The starting design is a 94-residue minibinder whose helices lie against a largely helical face of YxiS, a protein from Jeotgalibacillus.

Target: MNQKEIEAYIIQKYQEDEQLMVRIFVEWCHENNLDPEKLYQEAYPAQPPNTLLKQLNAEREPFDMTVDAGTLINVLQIFGNDDLAHIVSVYANK

Starting design: NAHALLEELRKFIAKIAEDMSFEEYLEVNDEIEARIEEVKELIKTGENKEELIKELKRLILIRLILRRFDLRKHAKQNPKLKEKVAEIERERRQ

The two are predicted to dock like this:
Amino acid sequence: MNQKEIEAYIIQKYQEDEQLMVRIFVEWCHENNLDPEKLYQEAYPAQPPNTLLKQLNAEREPFDMTVDAGTLINVLQIFGNDDLAHIVSVYANK
Amino acid sequence: NAHALLEELRKFIAKIAEDMSFEEYLEVNDEIEARIEEVKELIKTGENKEELIKELKRLILIRLILRRFDLRKHAKQNPKLKEKVAEIERERRQ
């Protein structure tokens, strides 16, 4: 692959993995009777709504990959979403 | 303690990924993708379904971690890639 092809490949995989992270978060929220957009706003009160989250929450498809809170927290931390991971930990301990 | 085990996995993958060439990374990623697809097919048979689902989740986490470190390595040496990722993240939050 040339350099431009490598960059496109890496960006594509980053976007796929970001979508997967958001789907895992959305599914965990619904399994726990929580609103994912509300939790996101609690974690990031100064930010506008996350458009990917809004889309994937509204267009939620059946998803057979369920995870516990600890796994979700780790996934969020991998993507640098430490404030959201903290909010998840708060609600998981209620 | 599941959290401690996930941290050790992340550290182990980081160590391996640091020494990988991009070609080695692609080979490892292809093997992980192939195993993920194989596990998905095996789950349909119903045998050992619980253990196979655990393996699938583990494989997906390994894939996420590996790709995240590969992205970091490329971004370190390619400012255009780093800025493109930051741009994607800003667009999510508008």

The binder's third helix runs through the middle of the interface, reaching from the target's Met65 past Ile78 and Phe79 to Ile10 and Tyr14. Its first helix touches target Thr71, Asn74 and Ile78, its second meets Tyr9, and its fourth stretches from Ile10 toward Leu52.

All structures and binding changes here are computed, not measured. Each step makes one replacement in the binder and compares it with the working design, the best so far.

## Step 1: Arg68

Arg68, in the third helix, rests on target Ile78 and hydrogen-bonds to its backbone. If we change arginine 68 to methionine, do we lose affinity?

Result: No, we are predicted to gain it. Methionine packs against target Tyr14, Ile78 and Phe79, a greasy patch that probably suits it better than a charged group. Met68 joins the working design.

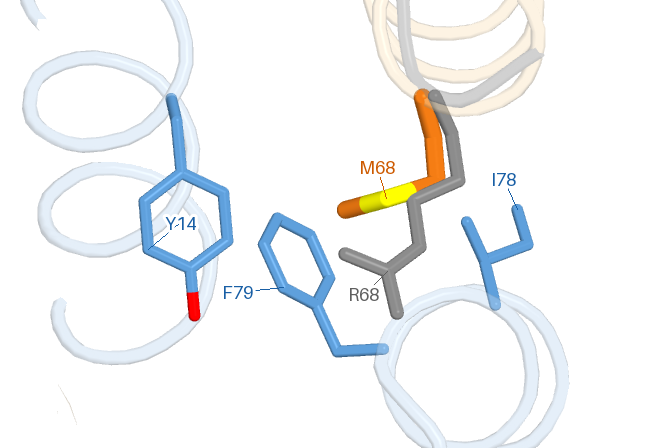
Arginine 68 to methionine near target Tyr14, Ile78 and Phe79, with the old side chain gray, the new one orange and target residues blue. Here and below, any dashes link polar atoms that lie close in one sampled model; some don't hold up in repeat predictions, and the text doesn't count them.

## Step 2: Met68

With Met68 on that patch, is methionine 68 to glutamine positive, negative or null for affinity?

Result: Most likely negative, by prediction. Glutamine touches only target Ile78. It is similar in size but polar, which suggests that nonpolar character is what counts. Met68 stays.

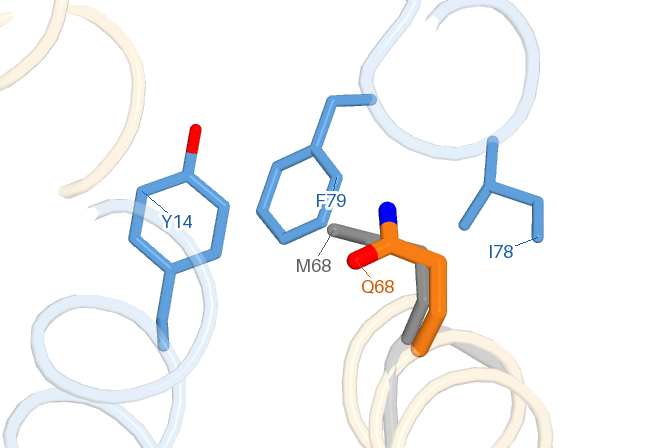
Methionine 68 to glutamine near target Tyr14, Ile78 and Phe79.

## Step 3: Arg93

Near the fourth helix's end, Arg93 hydrogen-bonds to target Gln47 and packs against it and Pro48. Would you expect arginine 93 to proline to loosen the hold?

Result: Yes, the modelled hold loosens. Proline merely grazes target Thr51. It probably lacks the reach for this loop, and may distort the helix end.

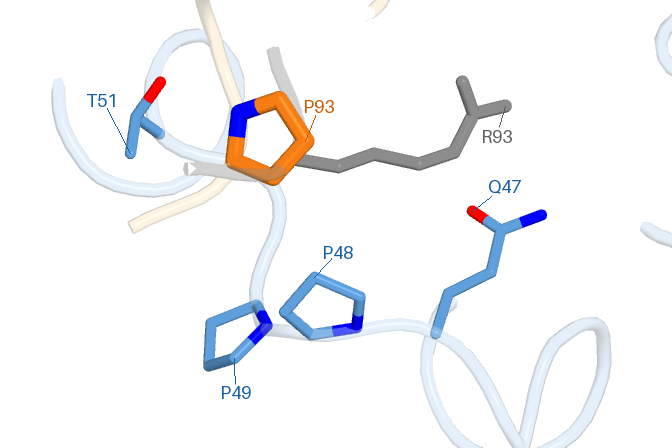
Arginine 93 to proline near target Gln47, Pro48 and Thr51.

## Step 4: Arg10

Arg10, in the first helix, hydrogen-bonds to target Asn74 and leans on Ile78. What is the verdict on arginine 10 to glutamate: tighter, looser or the same?

Result: About the same, as computed. Glutamate only brushes target Ile78, so arginine's contacts seem dispensable. Ties are not carried forward, and Arg10 stays.

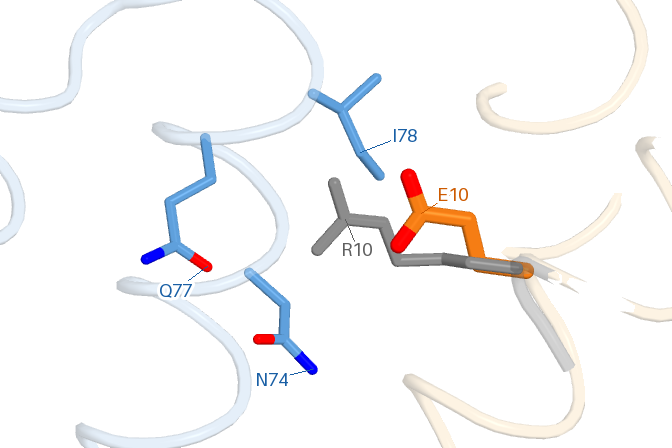
Arginine 10 to glutamate near target Asn74, Gln77 and Ile78.

## Step 5: Lys80

Lys80, in the fourth helix, makes no consistent contact with the target. Does lysine 80 to glutamate give a better binder?

Result: No, they are predicted to be on par. Glutamate sits near the like charge of target Glu7, but water may soften the repulsion at this edge.

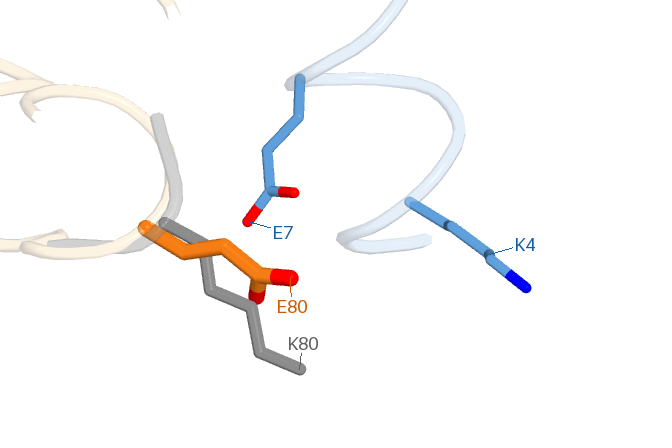
Lysine 80 to glutamate near target Lys4 and Glu7.

## Step 6: Leu26

Leu26, in the second helix, packs against target Tyr9. Is leucine 26 to isoleucine beneficial, detrimental or neutral?

Result: Neutral, in the prediction. Isoleucine also meets target Tyr9, and either nonpolar shape appears to serve.

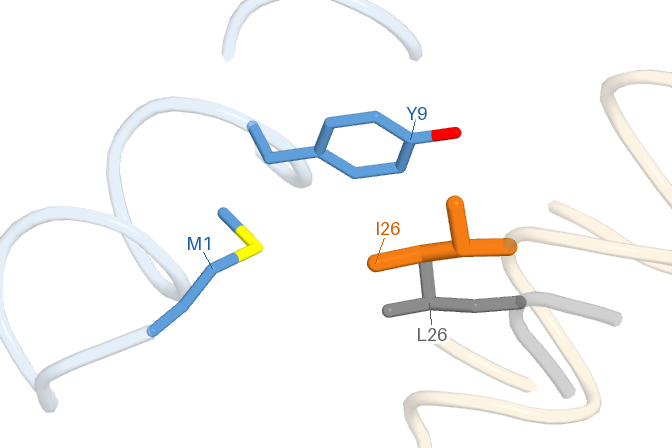
Leucine 26 to isoleucine near target Met1 and Tyr9.

## Step 7: Arg92

Arg92, in the fourth helix, forms a salt bridge with target Glu18, packs on Leu52 and bonds through its backbone to Thr51. If we change arginine 92 to phenylalanine, do we lose affinity?

Result: No, predicted affinity is kept. The contacts shift, with the ring settling among target Met21, Val22, Tyr40 and Leu84. New packing may offset the lost salt bridge. Arg92 stays.

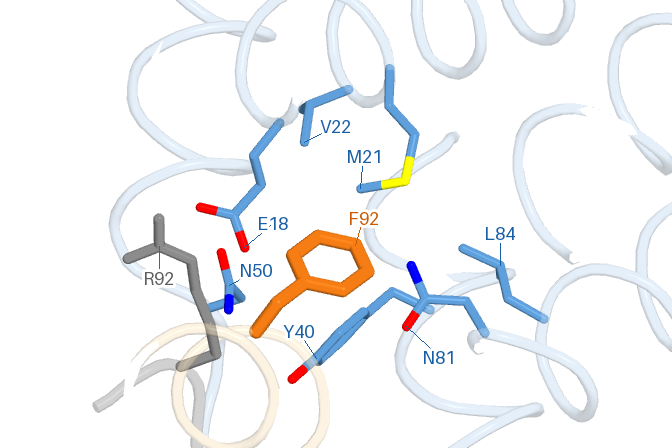
Arginine 92 to phenylalanine near target Glu18, Met21, Val22 and Tyr40, with the old binder laid onto the new pose.

## Step 8: Val85

Val85, in the fourth helix, touches target Tyr14. How would you rate valine 85 to isoleucine: positive, negative or null?

Result: Most likely null, as modelled. Isoleucine keeps that contact, while the binder's Ile88 loses target Ile11 and Tyr14. The extra carbon seems to bring no net gain.

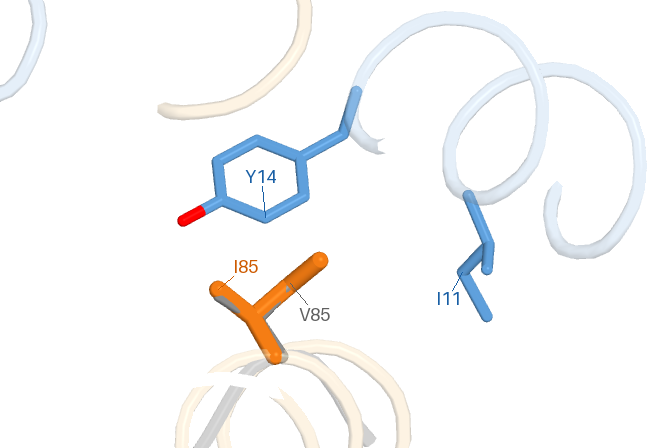
Valine 85 to isoleucine near target Ile11 and Tyr14.

## Step 9: Arg67

Arg67, in the third helix, forms a salt bridge with target Asp17 but also presses against the positively charged Lys13. Would arginine 67 to tyrosine loosen the hold?

Result: Yes, the predicted hold loosens greatly. No reliable bound arrangement emerges, so there are no contacts to explain it. The large ring may not fit.

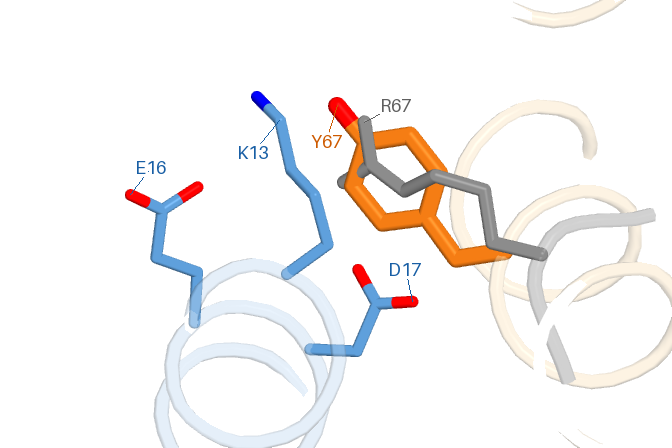
Arginine 67 to tyrosine near target Lys13, Glu16 and Asp17.

## Step 10: Arg67 again

Arg67 still sits beside target Lys13 and Asp17. Does arginine 67 to histidine make binding tighter, looser or the same?

Result: Tighter, by prediction. Histidine packs against both and hydrogen-bonds to target Asp17, while the binder's Leu6 gains Gln77 and Ile78. Smaller than tyrosine and mostly uncharged, histidine plausibly keeps a polar link without repelling the lysine. His67 is carried forward.

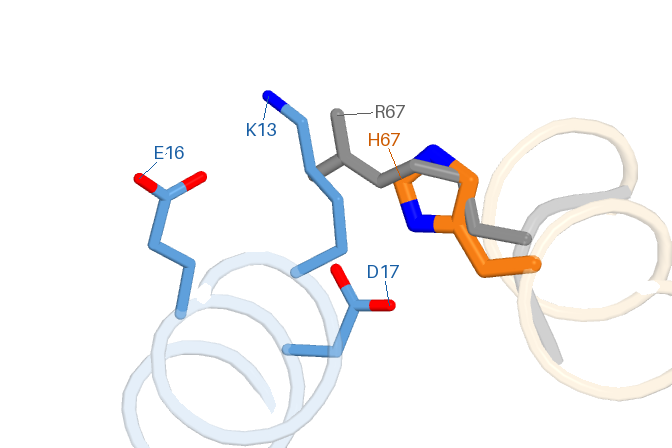
Arginine 67 to histidine near target Lys13, Glu16 and Asp17.

## Step 11: Val85

Val85 still rests on target Tyr14. Does valine 85 to methionine give a better binder?

Result: No, it is predicted to be far poorer. Methionine also touches target Tyr14, but the binder's distant Leu6 loses Gln77 and Ile78. Since isoleucine was tolerated, a longer, unbranched chain may nudge the binder out of place.

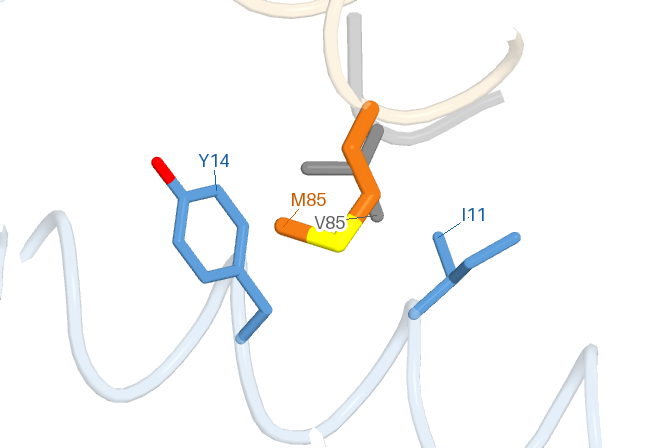
Valine 85 to methionine near target Ile11 and Tyr14.

## Step 12: Leu71

Leu71, in the third helix, packs against target Ile10 and Tyr14. Which label fits leucine 71 to methionine: beneficial, detrimental or neutral?

Result: Strongly detrimental, as computed. Methionine keeps both partners, so local contacts don't explain the drop. The first helix's contacts shift again, hinting that leucine's shape helps seat the binder.

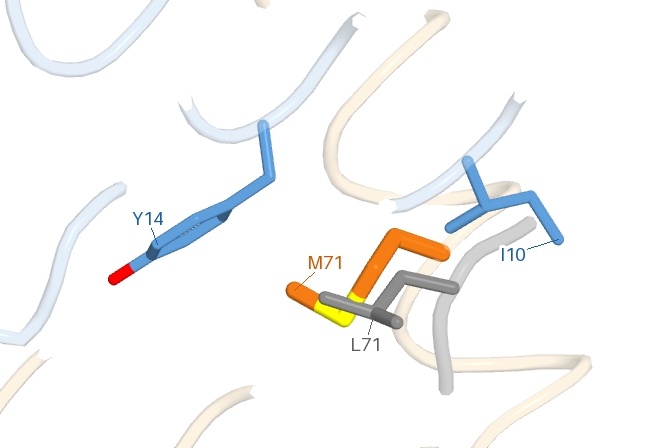
Leucine 71 to methionine near target Ile10 and Tyr14.

## Step 13: Lys57

Lys57, in the third helix, now forms a salt bridge with target Asp68 and touches Thr71. If we change lysine 57 to histidine, do we lose affinity?

Result: No, predicted affinity rises. Histidine hydrogen-bonds to the backbone of target Thr66 and packs on Val67 and Thr71, while the binder's Leu61 gains Val75. A snug ring may be worth more here than a flexible salt bridge. His57 is carried forward.

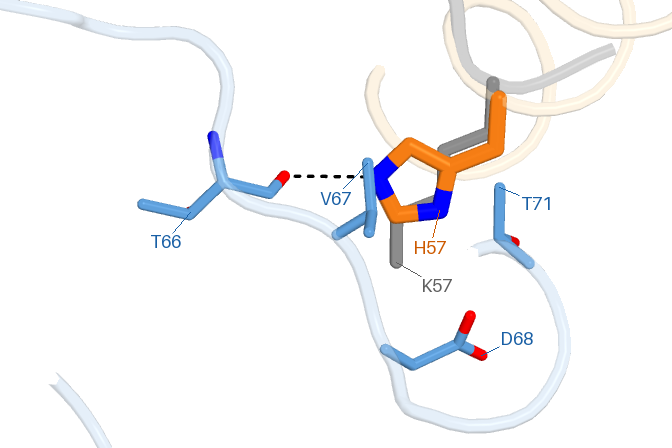
Lysine 57 to histidine near target Thr66, Val67, Asp68 and Thr71.

## Step 14: Leu81

Leu81, in the fourth helix, covers target Ile10 and Ile11. Is leucine 81 to glutamine positive, negative or null?

Result: Most likely negative, with a large predicted loss. Glutamine leaves both isoleucines to hydrogen-bond with target Glu7, and the binder's Val85 loses Tyr14. The polar bond seems a poor trade for nonpolar packing.

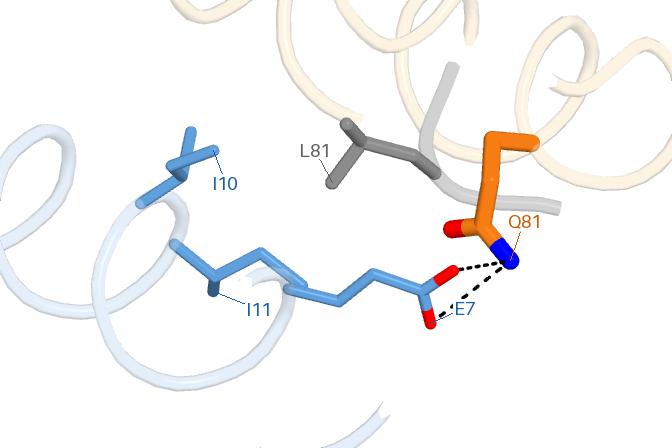
Leucine 81 to glutamine near target Glu7, Ile10 and Ile11.

## Step 15: Ile65

Ile65, in the third helix, lies against target Ile78. Would you expect isoleucine 65 to arginine to loosen the hold?

Result: Yes, it loosens in the prediction. Arginine still touches target Ile78, but the binder's Leu6 loses that residue and Gln77. A long, charged chain probably disturbs this nonpolar cluster.

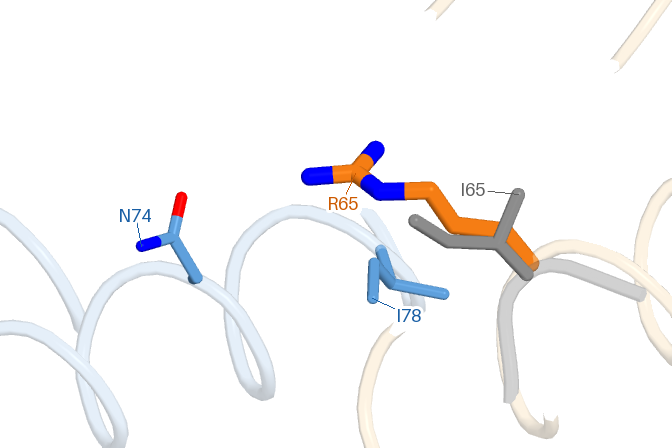
Isoleucine 65 to arginine near target Asn74 and Ile78.

## Step 16: Val85 revisited

Val85 remains on target Tyr14, in a working design that now has both histidines. Is binding with valine 85 to isoleucine tighter, looser or the same?

Result: About the same, as modelled. Isoleucine keeps the contact, again suggesting that either compact, branched side chain fits.

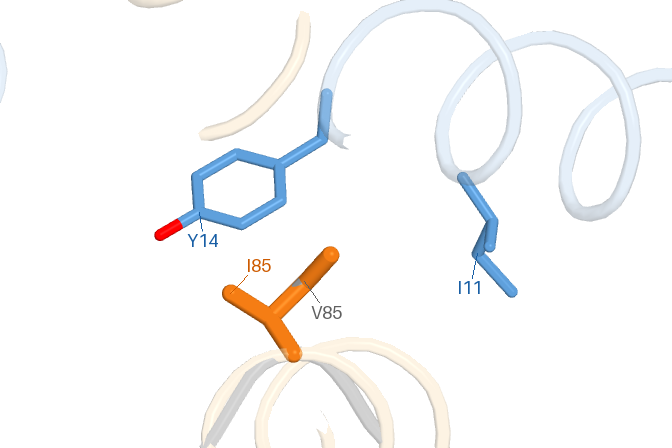
Valine 85 to isoleucine in the updated design, near target Ile11 and Tyr14.

## Step 17: Leu61

Leu61, in the third helix, packs against target Thr71, Asn74 and Val75. Does leucine 61 to arginine give a better binder?

Result: No, they are computed to be on par. Arginine loses target Val75 but hydrogen-bonds to Thr71 and Asn74, which may compensate. Leu61 stays.

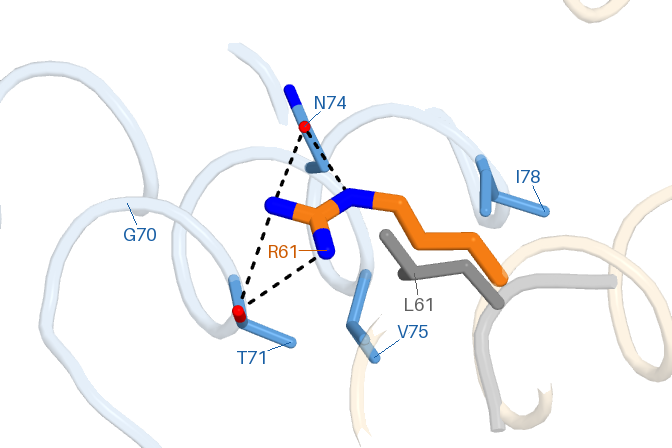
Leucine 61 to arginine near target Thr71, Asn74 and Val75.

## What YxiS wants from a binder

The best design comes from step 13 and carries Met68, His67 and His57. Its modelled interface is confident, and it is predicted to bind far better than the start.

Final design: NAHALLEELRKFIAKIAEDMSFEEYLEVNDEIEARIEEVKELIKTGENKEELIKELHRLILIRLILHMFDLRKHAKQNPKLKEKVAEIERERRQ

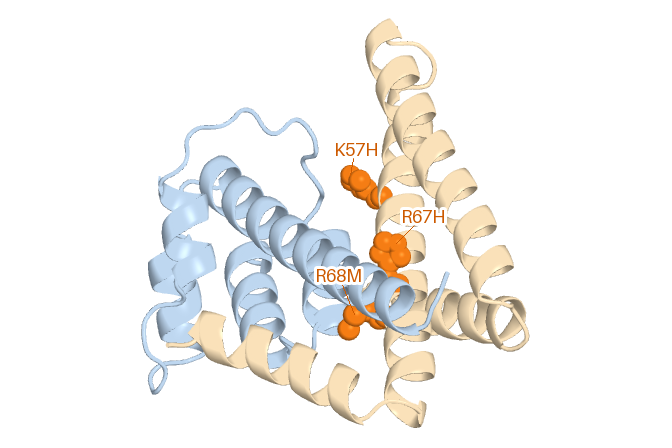
The final complex, with the target pale blue, the binder pale orange and side chains that differ from the start as orange spheres.

The predictions favor nonpolar cover for the target's Ile10, Ile11, Tyr14 and Ile78, supplied by the binder's Ile65, Met68, Leu71, Leu81 and Val85. Shape appears to matter too, with leucine preferred at 71 and valine or isoleucine at 85.

On more polar ground, they favor histidine at binder position 67, bonded to target Asp17, and at 57, bonded to the backbone of Thr66. Arg93 is worth keeping for its reach to target Gln47, while binder positions 10, 26, 61, 80 and 92 tolerate the replacements tried.

The predictions argue against polar or charged side chains at binder positions 65, 68 and 81, methionine at 71 or 85, tyrosine at 67 and proline at 93.